# Fitting a helical minibinder to an ImmA/IrrE metallo-endopeptidase

An isoleucine on a loop was the most distinctive residue of this binding site, lying among side chains from two helices of the starting binder. Next to the loop, a set of strands offered an aromatic surface bordered by charged residues. The target was an ImmA/IrrE family metallo-endopeptidase from Bacillota, and its partner was a 90-residue minibinder. All structures and outcomes described here were computed rather than measured.

Target sequence: MDILIKKLVKKYKTNCPFELAEHLNIIVKFEDLGKITKGFFHRRLRRNYIVLHCDETYLRQRFTCAHELGHYIFDRGTSYFMIQRNTLSLPGKLERRADHFAIKLLTFQKYTRSGESVEEFFRRLGIPTDMCKYY

Starting binder: NKRTEKEIVKDLEVLLDELLDVLEAGENPKPTLKKIDNAALDNDRLKIFFKELLTSATMFKLSGEPSALKEFLNDIKELAKMYGIKVKGN

Predicted structure:
């Protein structure tokens, strides 16, 4: 994961998930996704989509976009329906991997300052602080 | 006050039949999708069902292709079958 993120950020000179999506020719859309869904990645007819819930803060949308990039990178060749048929635990593992990818991308080559907590660090970087437990 | 999964599935069966009727009539599915969202909100497995349904519904909305409606109708039937939710035409 770390080697892959380093290659991505060095190639495109950014760790911003919206800019990376543009470079990767991923179509980003904002839609009303209701109460449950915050975003999804979908591949159709050789096009890649990231759709984000429109009624969220910018910083939450940015994190969700990074999360969905994780699905683009690791889950692109796997049918969504085939994943759901296996087990609930398998979808949970894929979601945790996507969260770790998002955190590692957004913290790329950023470090805590002396005396700074992880929560303060995430707040400084604009990363949702409920994600601190995955750092 | 927490509903059982069987009670929620019975509600979803009614709502998916409504969704199919709405789509076949060329009507806006969004009000029915909101009802399904609310019905699935408190059950972890059925939340996953709704996420998949909403993905397909969103792609239908975003698509300009002539086959988009047929594809969404097929997805609804396939998702219902996968989750043990009975719908007409399955």
């Amino acid at each position: 994961m770390d080697i892959l993120i380093k290659k991505l950020v060095k190639k495109y000179k950014t760790n911003c998930p919206f800019e990376l999506a543009e470079h990767l020719n991923i179509i980003v859309k904002f839609e009303d996704l209701g109460k449950i869904t915050k975003g999804f990645f979908h591949r159709r007819l050789r096009r890649n989509y990231i759709v984000l819930h429109c009624d969220e803060t910018y910083l939450r949308q940015r994190f969700t976009c990074a999360h969905e990039l994780g699905h683009y990178i690791f889950d692109r060749g796997t049918s969504y329906f085939m994943i759901q048929r296996n087990t609930l635990s398998l979808p949970g593992k894929l979601e945790r991997r996507a969260d770790h990818f998002a955190i590692k991308l957004l913290t790329f080559q950023k470090y805590t300052r002396s005396g700074e907590s992880v929560e303060e660090f995430f707040r400084r970087l604009g990363i949702p602080t409920d994600m601190c437990k995955y750092y | 006050n927490k509903r059982t999964e069987k009670e929620i599935v019975k509600d979803l069966e009614v709502l998916l039949d409504e969704l199919l009727d709405v789509l076949e009539a060329g009507e806006n599915p969004k009000p029915t999708l909101k009802k399904i969202d609310n019905a699935a909100l408190d059950n972890d497995r059925l939340k996953i069902f709704f996420k998949e349904l909403l993905t397909s519904a969103t792609m239908f909305k975003l698509s300009g292709e002539p086959s988009a409606l047929k594809e969404f109708l097929n997805d609804i039937k396939e998702l219902a079958k996968m989750y043990g939710i009975k719908v007409k035409g399955n």

That isoleucine, target I36, was surrounded by D37 and L41 from binder helix 2 and by K47, F50 and K51 from helix 3. Farther along helix 3, T55, T58 and M59 covered target F40, and M59 also reached target H42 and Y49. Binder K30, K61 and E71 formed salt bridges with target D32, E31 and R44, respectively. Each trial was built on the best design so far and compared with it.

## Trial 1: L41V

As a result of L41V, predicted affinity decreased. The helix 2 leucine had rested against target K35 and I36, whereas valine reached only I36. Binder D37 also lost its contact with I36, although binder D75 gained one with target F81. Valine was probably too short to cover this loop well, and the starting design was retained.

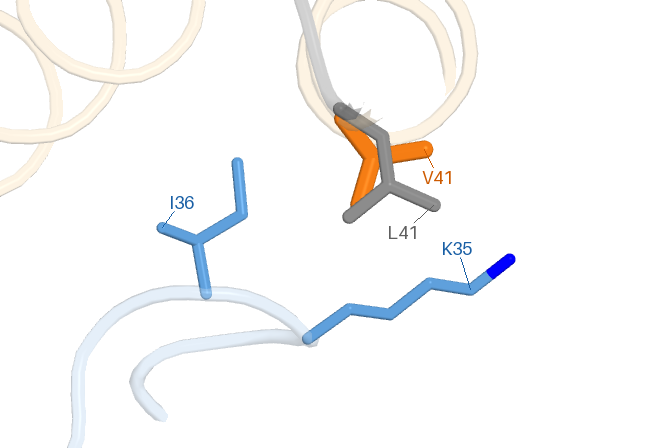
L41V beside target K35 and I36, with the old side chain in gray, the new one in orange and target residues in blue. Only one of the repeated predictions is pictured each time, with dashes for its possible hydrogen bonds; the discussion ignores those that don't recur across predictions.

## Trial 2: L41A+L62I+E71R+M82L

The complex with the L41A+L62I+E71R+M82L variant was predicted to be less tight than that with the starting design. Binder A41 only grazed target I36, while R71 replaced a salt bridge with a like charge next to target R44. Binder residue 62 moved from target K29 to E31 and Y49, and binder residue 82 from target F81 and R85 to Q84. Poorer loop coverage and charge repulsion were plausible costs, but neither was isolated. The set was dropped.

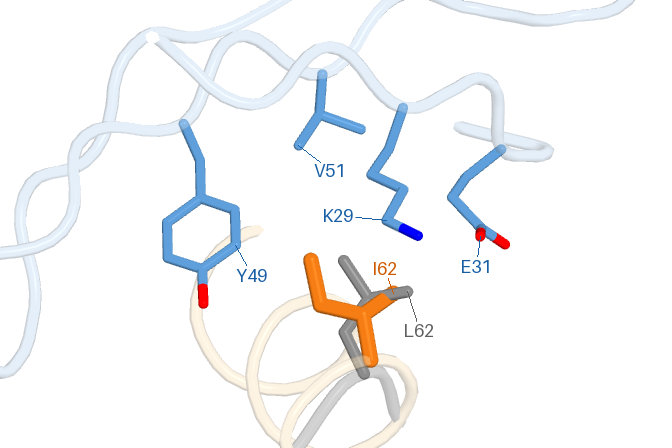
L62I with target K29, E31, Y49 and V51.

## Trial 3: M59V

For the M59V variant, modelled binding deteriorated. In helix 3, valine kept the contacts with target F40 and H42 but exchanged Y49 for R44. Binder D37 lost its hydrogen bond to the target K35 backbone, and both D37 and F50 parted from target I36. New salt bridges from binder E65 and D75 to target R47 and R44 apparently did not compensate. A short, branched side chain may have seated the helix differently, and M59 stayed.

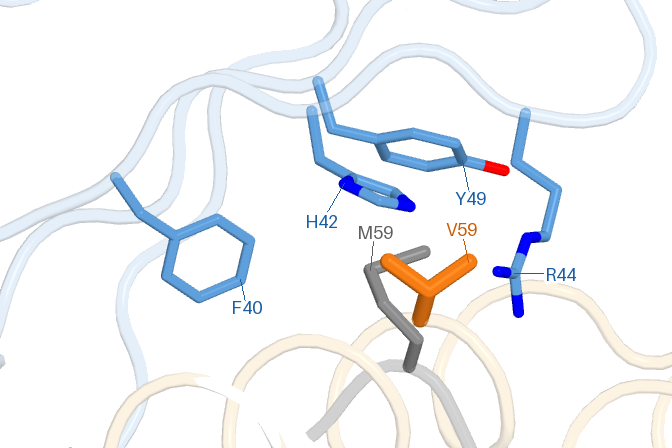
M59V with target F40, H42, R44 and Y49.

## Trial 4: Y83F

The Y83F change was predicted to help binding. The helix 4 tyrosine had only brushed target Q84, and phenylalanine, which lacks its hydroxyl, made no lasting target contact. The contacts therefore did not explain the gain. This variant became the best design so far.

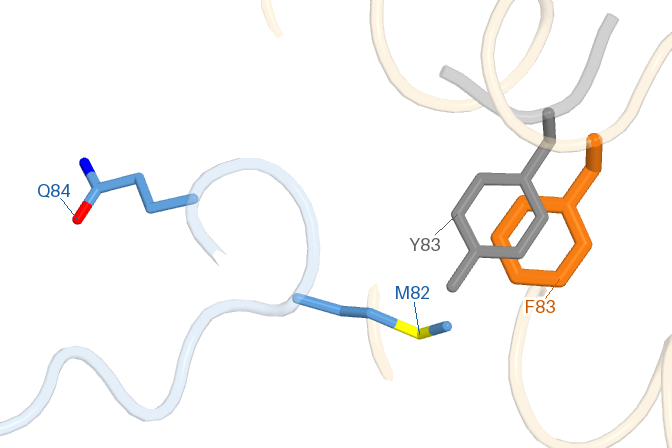
Y83F with target M82 and Q84.

## Trial 5: D37N+K47Y+E52D

Swapping in D37N+K47Y+E52D left a far weaker predicted binder, and its position on the target shifted. Binder N37 made none of the aspartate's contacts with target K35 and I36. Binder N38 and L41 also let go of K35, and F50 of I36, although Y47 still met I36.

Meanwhile, binder D52 hydrogen-bonded to the backbone of target M82 and I83, and binder D75 engaged target R44 and Y80. These new bonds seemed a poor exchange for the grip on the loop. None of the changes was kept.

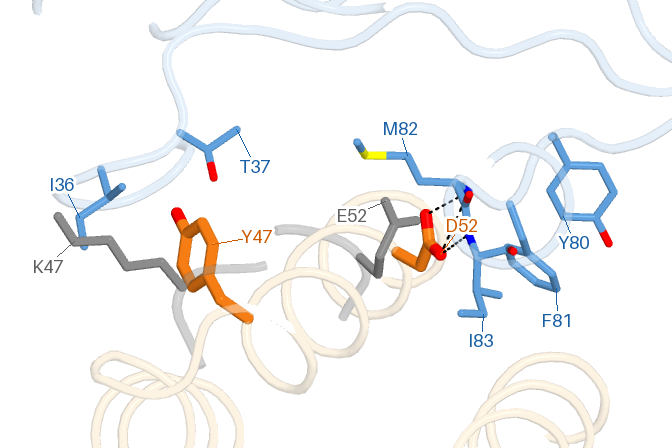
E52D and K47Y with target I36, T37, Y80, F81, M82 and I83.

## Trial 6: K47V+E52S+L62Y+E78D

K47V+E52S+L62Y+E78D was expected to weaken the complex greatly. Beforehand, binder K47 had touched target I36 and binder L62 had touched target E31, while binder E52 and E78 made little or no contact. The variant could not be placed reliably on the target, so its new contacts were unknown. It was discarded.

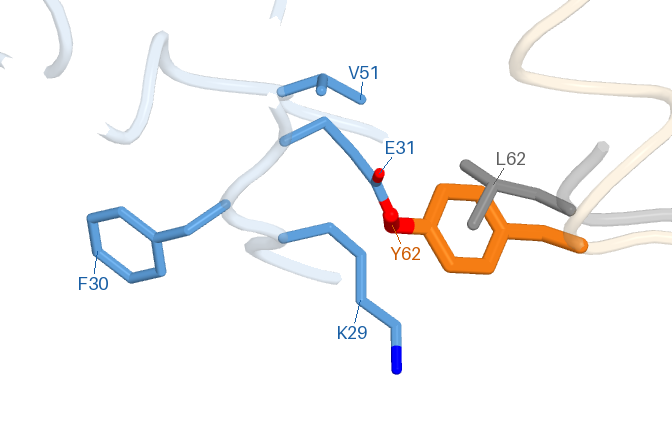
L62Y with target K29, F30, E31 and V51.

## Trial 7: L79E

As a result of L79E, computed affinity fell. The helix 4 leucine had lain against target F81, but glutamate found no steady partner on the target. A carboxylate probably suited these nonpolar surroundings poorly, and L79 was retained.

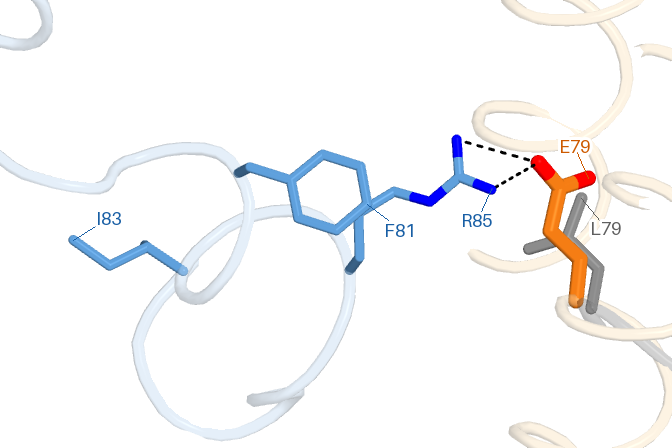
L79E with target F81, I83 and R85.

## Trial 8: M59I

The M59I variant was predicted to bind less tightly than the best design so far. Isoleucine still met target F40, H42 and Y49, and binder T58 and D75 gained contacts with target V51 and R44, respectively. However, binder D37 lost its hold on target K35 and I36, including the backbone hydrogen bond.

Valine had cost the same bond. Both residues branch close to the backbone, which suggested that flexible methionine better allowed the binder to fit the strands and the loop together. M59 stayed.

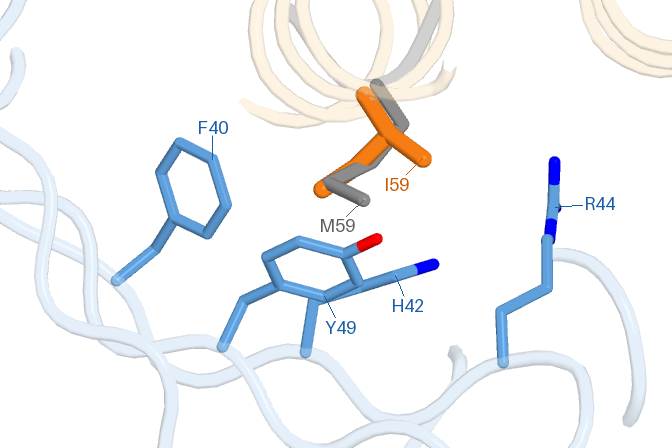
M59I with target F40, H42, R44 and Y49.

## Trial 9: E65D

For the E65D variant, predicted binding improved. This binder loop residue kept its charge and became one methylene shorter. Neither version touched the target consistently at this stage, leaving the gain unexplained. E65D joined Y83F in the best design so far.

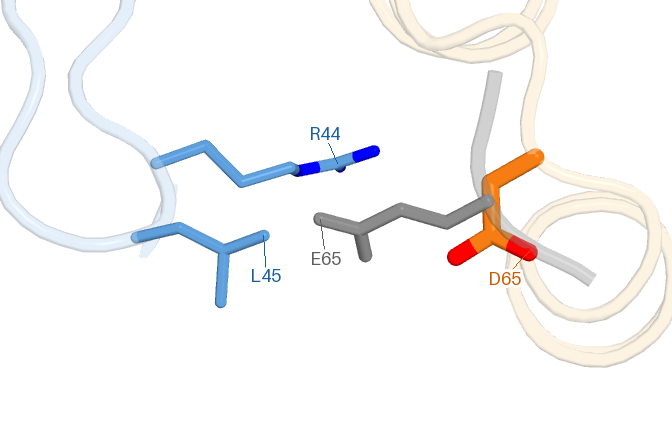
E65D with target R44 and L45.

## Trial 10: M59L+K61Y+L62Y+E78D

The combined M59L+K61Y+L62Y+E78D change hurt modelled binding severely, and no dependable arrangement of the complex emerged. It replaced the methionine over the target's aromatic patch, the lysine paired with target E31, and the leucine against target K29 and E31. Lost charge pairing or crowding by the adjacent tyrosines could have contributed, but the effects could not be separated. The set was rejected.

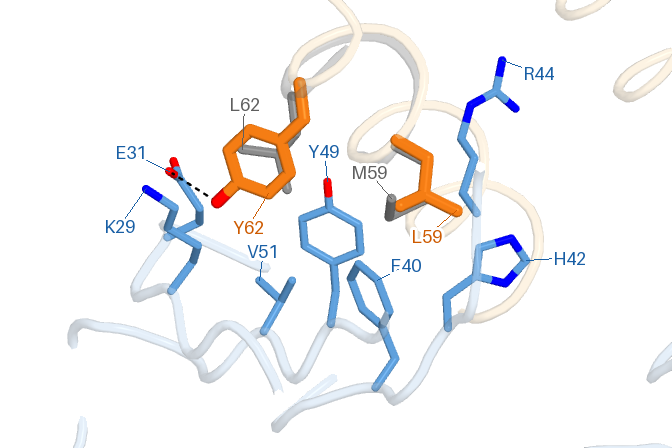
L62Y and M59L with target K29, E31, F40, H42, R44, Y49 and V51.

## Trial 11: N38I+L41V+I48V+K51F

Swapping in N38I+L41V+I48V+K51F made the binder much weaker in the prediction. Binder I38 could not replace asparagine's hydrogen bond to target K35, and binder V41 and D37 no longer nestled against that lysine. Binder residue 51 moved from target I36 to T37 and F40, binder F50 lost I36, and binder residue 48 remained out of contact. Erosion of the loop contacts was a likely cause, consistent with L41V alone. Nothing was carried forward.

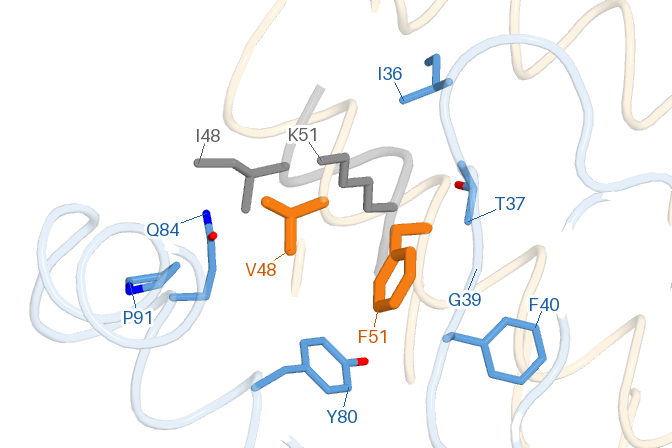
K51F and I48V with target I36, T37, G39, F40, Y80, Q84 and P91.

## Trial 12: E52K

E52K was expected to weaken the complex. The helix 3 glutamate had no steady target contact, whereas lysine leaned on target Y80 and hydrogen-bonded to its backbone. Elsewhere, binder L62 lost contact with target E31. This exchange did not clearly explain the decline, but it showed that an added hydrogen bond need not improve a design. The change was dropped.

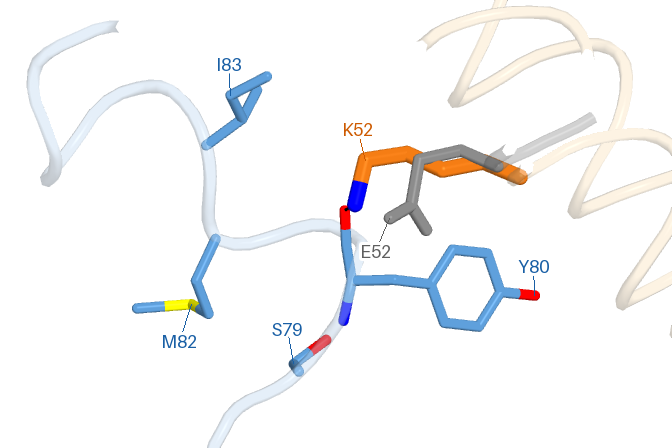
E52K with target S79, Y80, M82 and I83.

## Trial 13: D37Y+F50L+T58R+L62H

As a result of D37Y+F50L+T58R+L62H, predicted affinity dropped sharply. Binder D37 and F50 had held the target loop around I36, while binder T58 had met target E31 and F40, and binder L62 had met target K29 and E31. Bulkier residues at 37 and 58 may have disrupted the fit, but the variant's placement was too uncertain to tell. The best design so far was unchanged.

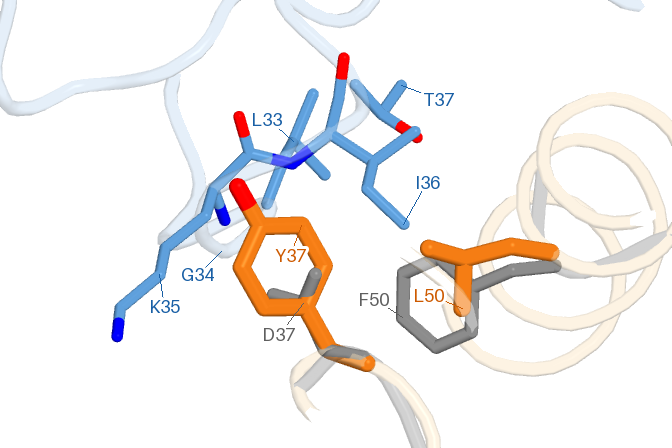
D37Y and F50L, with the variant laid onto the earlier design's pose, beside target L33, G34, K35, I36 and T37.

## Trial 14: N43S+E52Q+L54I+M82K

The complex with the N43S+E52Q+L54I+M82K variant was predicted to be tighter than that with the best design so far. In helix 3, I54 preserved leucine's contacts with target L33 and T37, Q52 lightly touched target I83, and T58 newly reached target L33. Binder S43 and K82 had no steady target partners. A closer fit around L33 may have helped, although no single change could be credited. All four were carried forward.

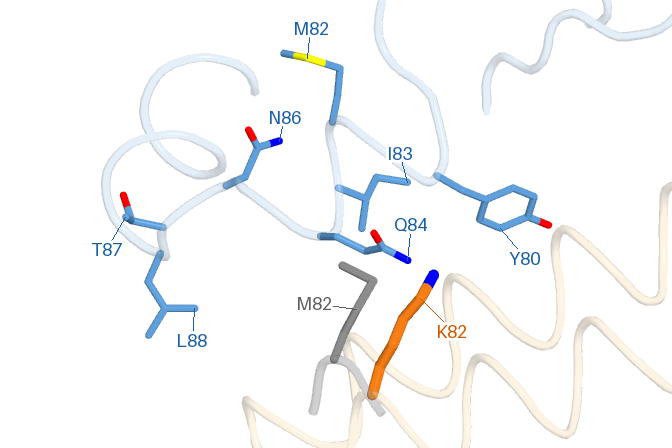
Binder M82K with target Y80, M82, I83, Q84, N86, T87 and L88.

## Trial 15: I48Y

For the I48Y variant, computed binding stayed about the same. The helix 3 isoleucine had skimmed target L88, and the larger tyrosine rested on target P91. Aromatic rings often pair well with proline, but this contact brought no clear benefit, and I48 was retained.

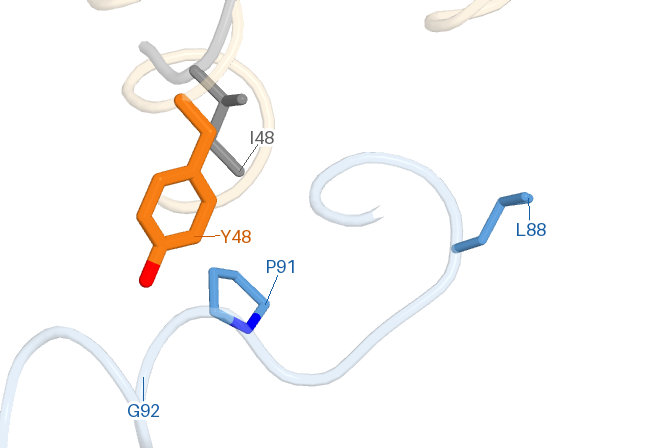
I48Y with target L88, P91 and G92.

## Trial 16: L62I+P66K+S67D

The combined L62I+P66K+S67D change was predicted to help binding. Binder I62 kept the contact with target K29 and exchanged E31 for Y49. In helix 4, K66 made no steady target contact and D67 only grazed target R44. That arginine also gained a contact with binder M59 and a hydrogen bond from binder S63, while binder K61 settled against target E31.

A better fit around Y49 and R44 was a plausible explanation. L62I had also appeared in the unfavorable set of trial 2 and was never tested alone, so the credit belonged to the combination. All three changes were kept.

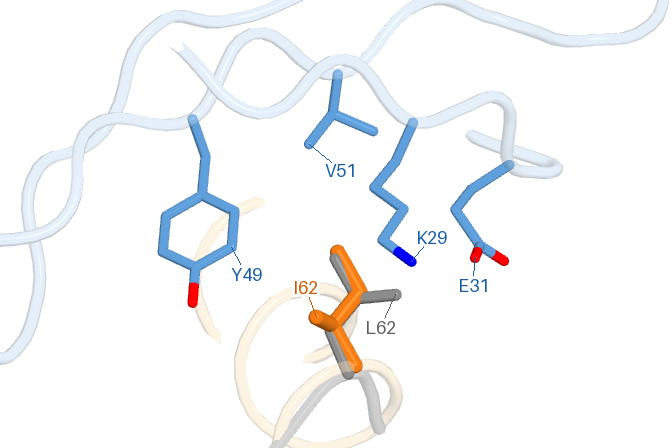
L62I with target K29, E31, Y49 and V51.

## The resulting design

The best design overall carried N43S+E52Q+L54I+L62I+E65D+P66K+S67D+M82K+Y83F. It was predicted to bind far better than the starting design, and its interface was modelled with confidence.

Final binder: NKRTEKEIVKDLEVLLDELLDVLEAGENPKPTLKKIDNAALDSDRLKIFFKQLITSATMFKISGDKDALKEFLNDIKELAKKFGIKVKGN

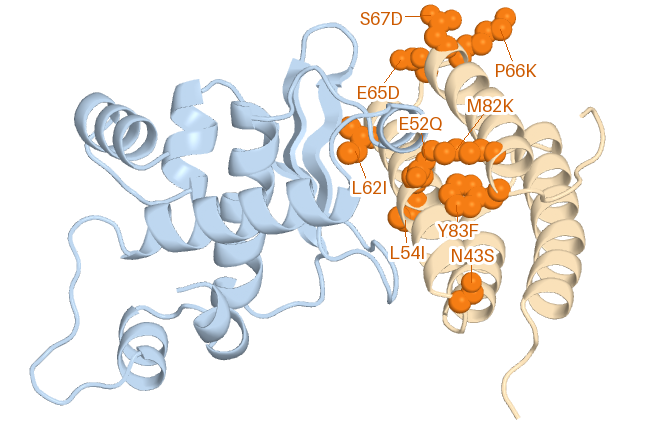
The whole final complex, with the target in pale blue, the binder in pale orange and the side chains that differ from the start as orange spheres.

## What this target wants from a binder

The predictions favored a binder that held the target's loop and neighboring strands together. At the loop, binder L41 and F50, with the long side chains of K47 and K51, enclosed target I36. Small polar residues, binder D37 and N38, supplied hydrogen bonds to target K35.

Along helix 3, the favored design placed I54 against target L33 and T37, compact threonines at 55 and 58 against target F40, and aliphatic I62 against target K29 and Y49. Flexible M59 spanned target F40, H42 and Y49. Complementary polar groups lined the edges: binder K30 and K61 paired with target D32 and E31, and binder S63, D65 and E71 gathered around target R44.

The predictions disfavored shortening binder L41, placing valine or isoleucine at 59, and introducing glutamate at 79 or lysine at 52. Replacing D37, putting a ring at 62 or bringing a positive charge to 71 also looked unfavorable, though that evidence came only from combined changes. New contacts elsewhere did not make up for a loosened hold on target K35 and I36.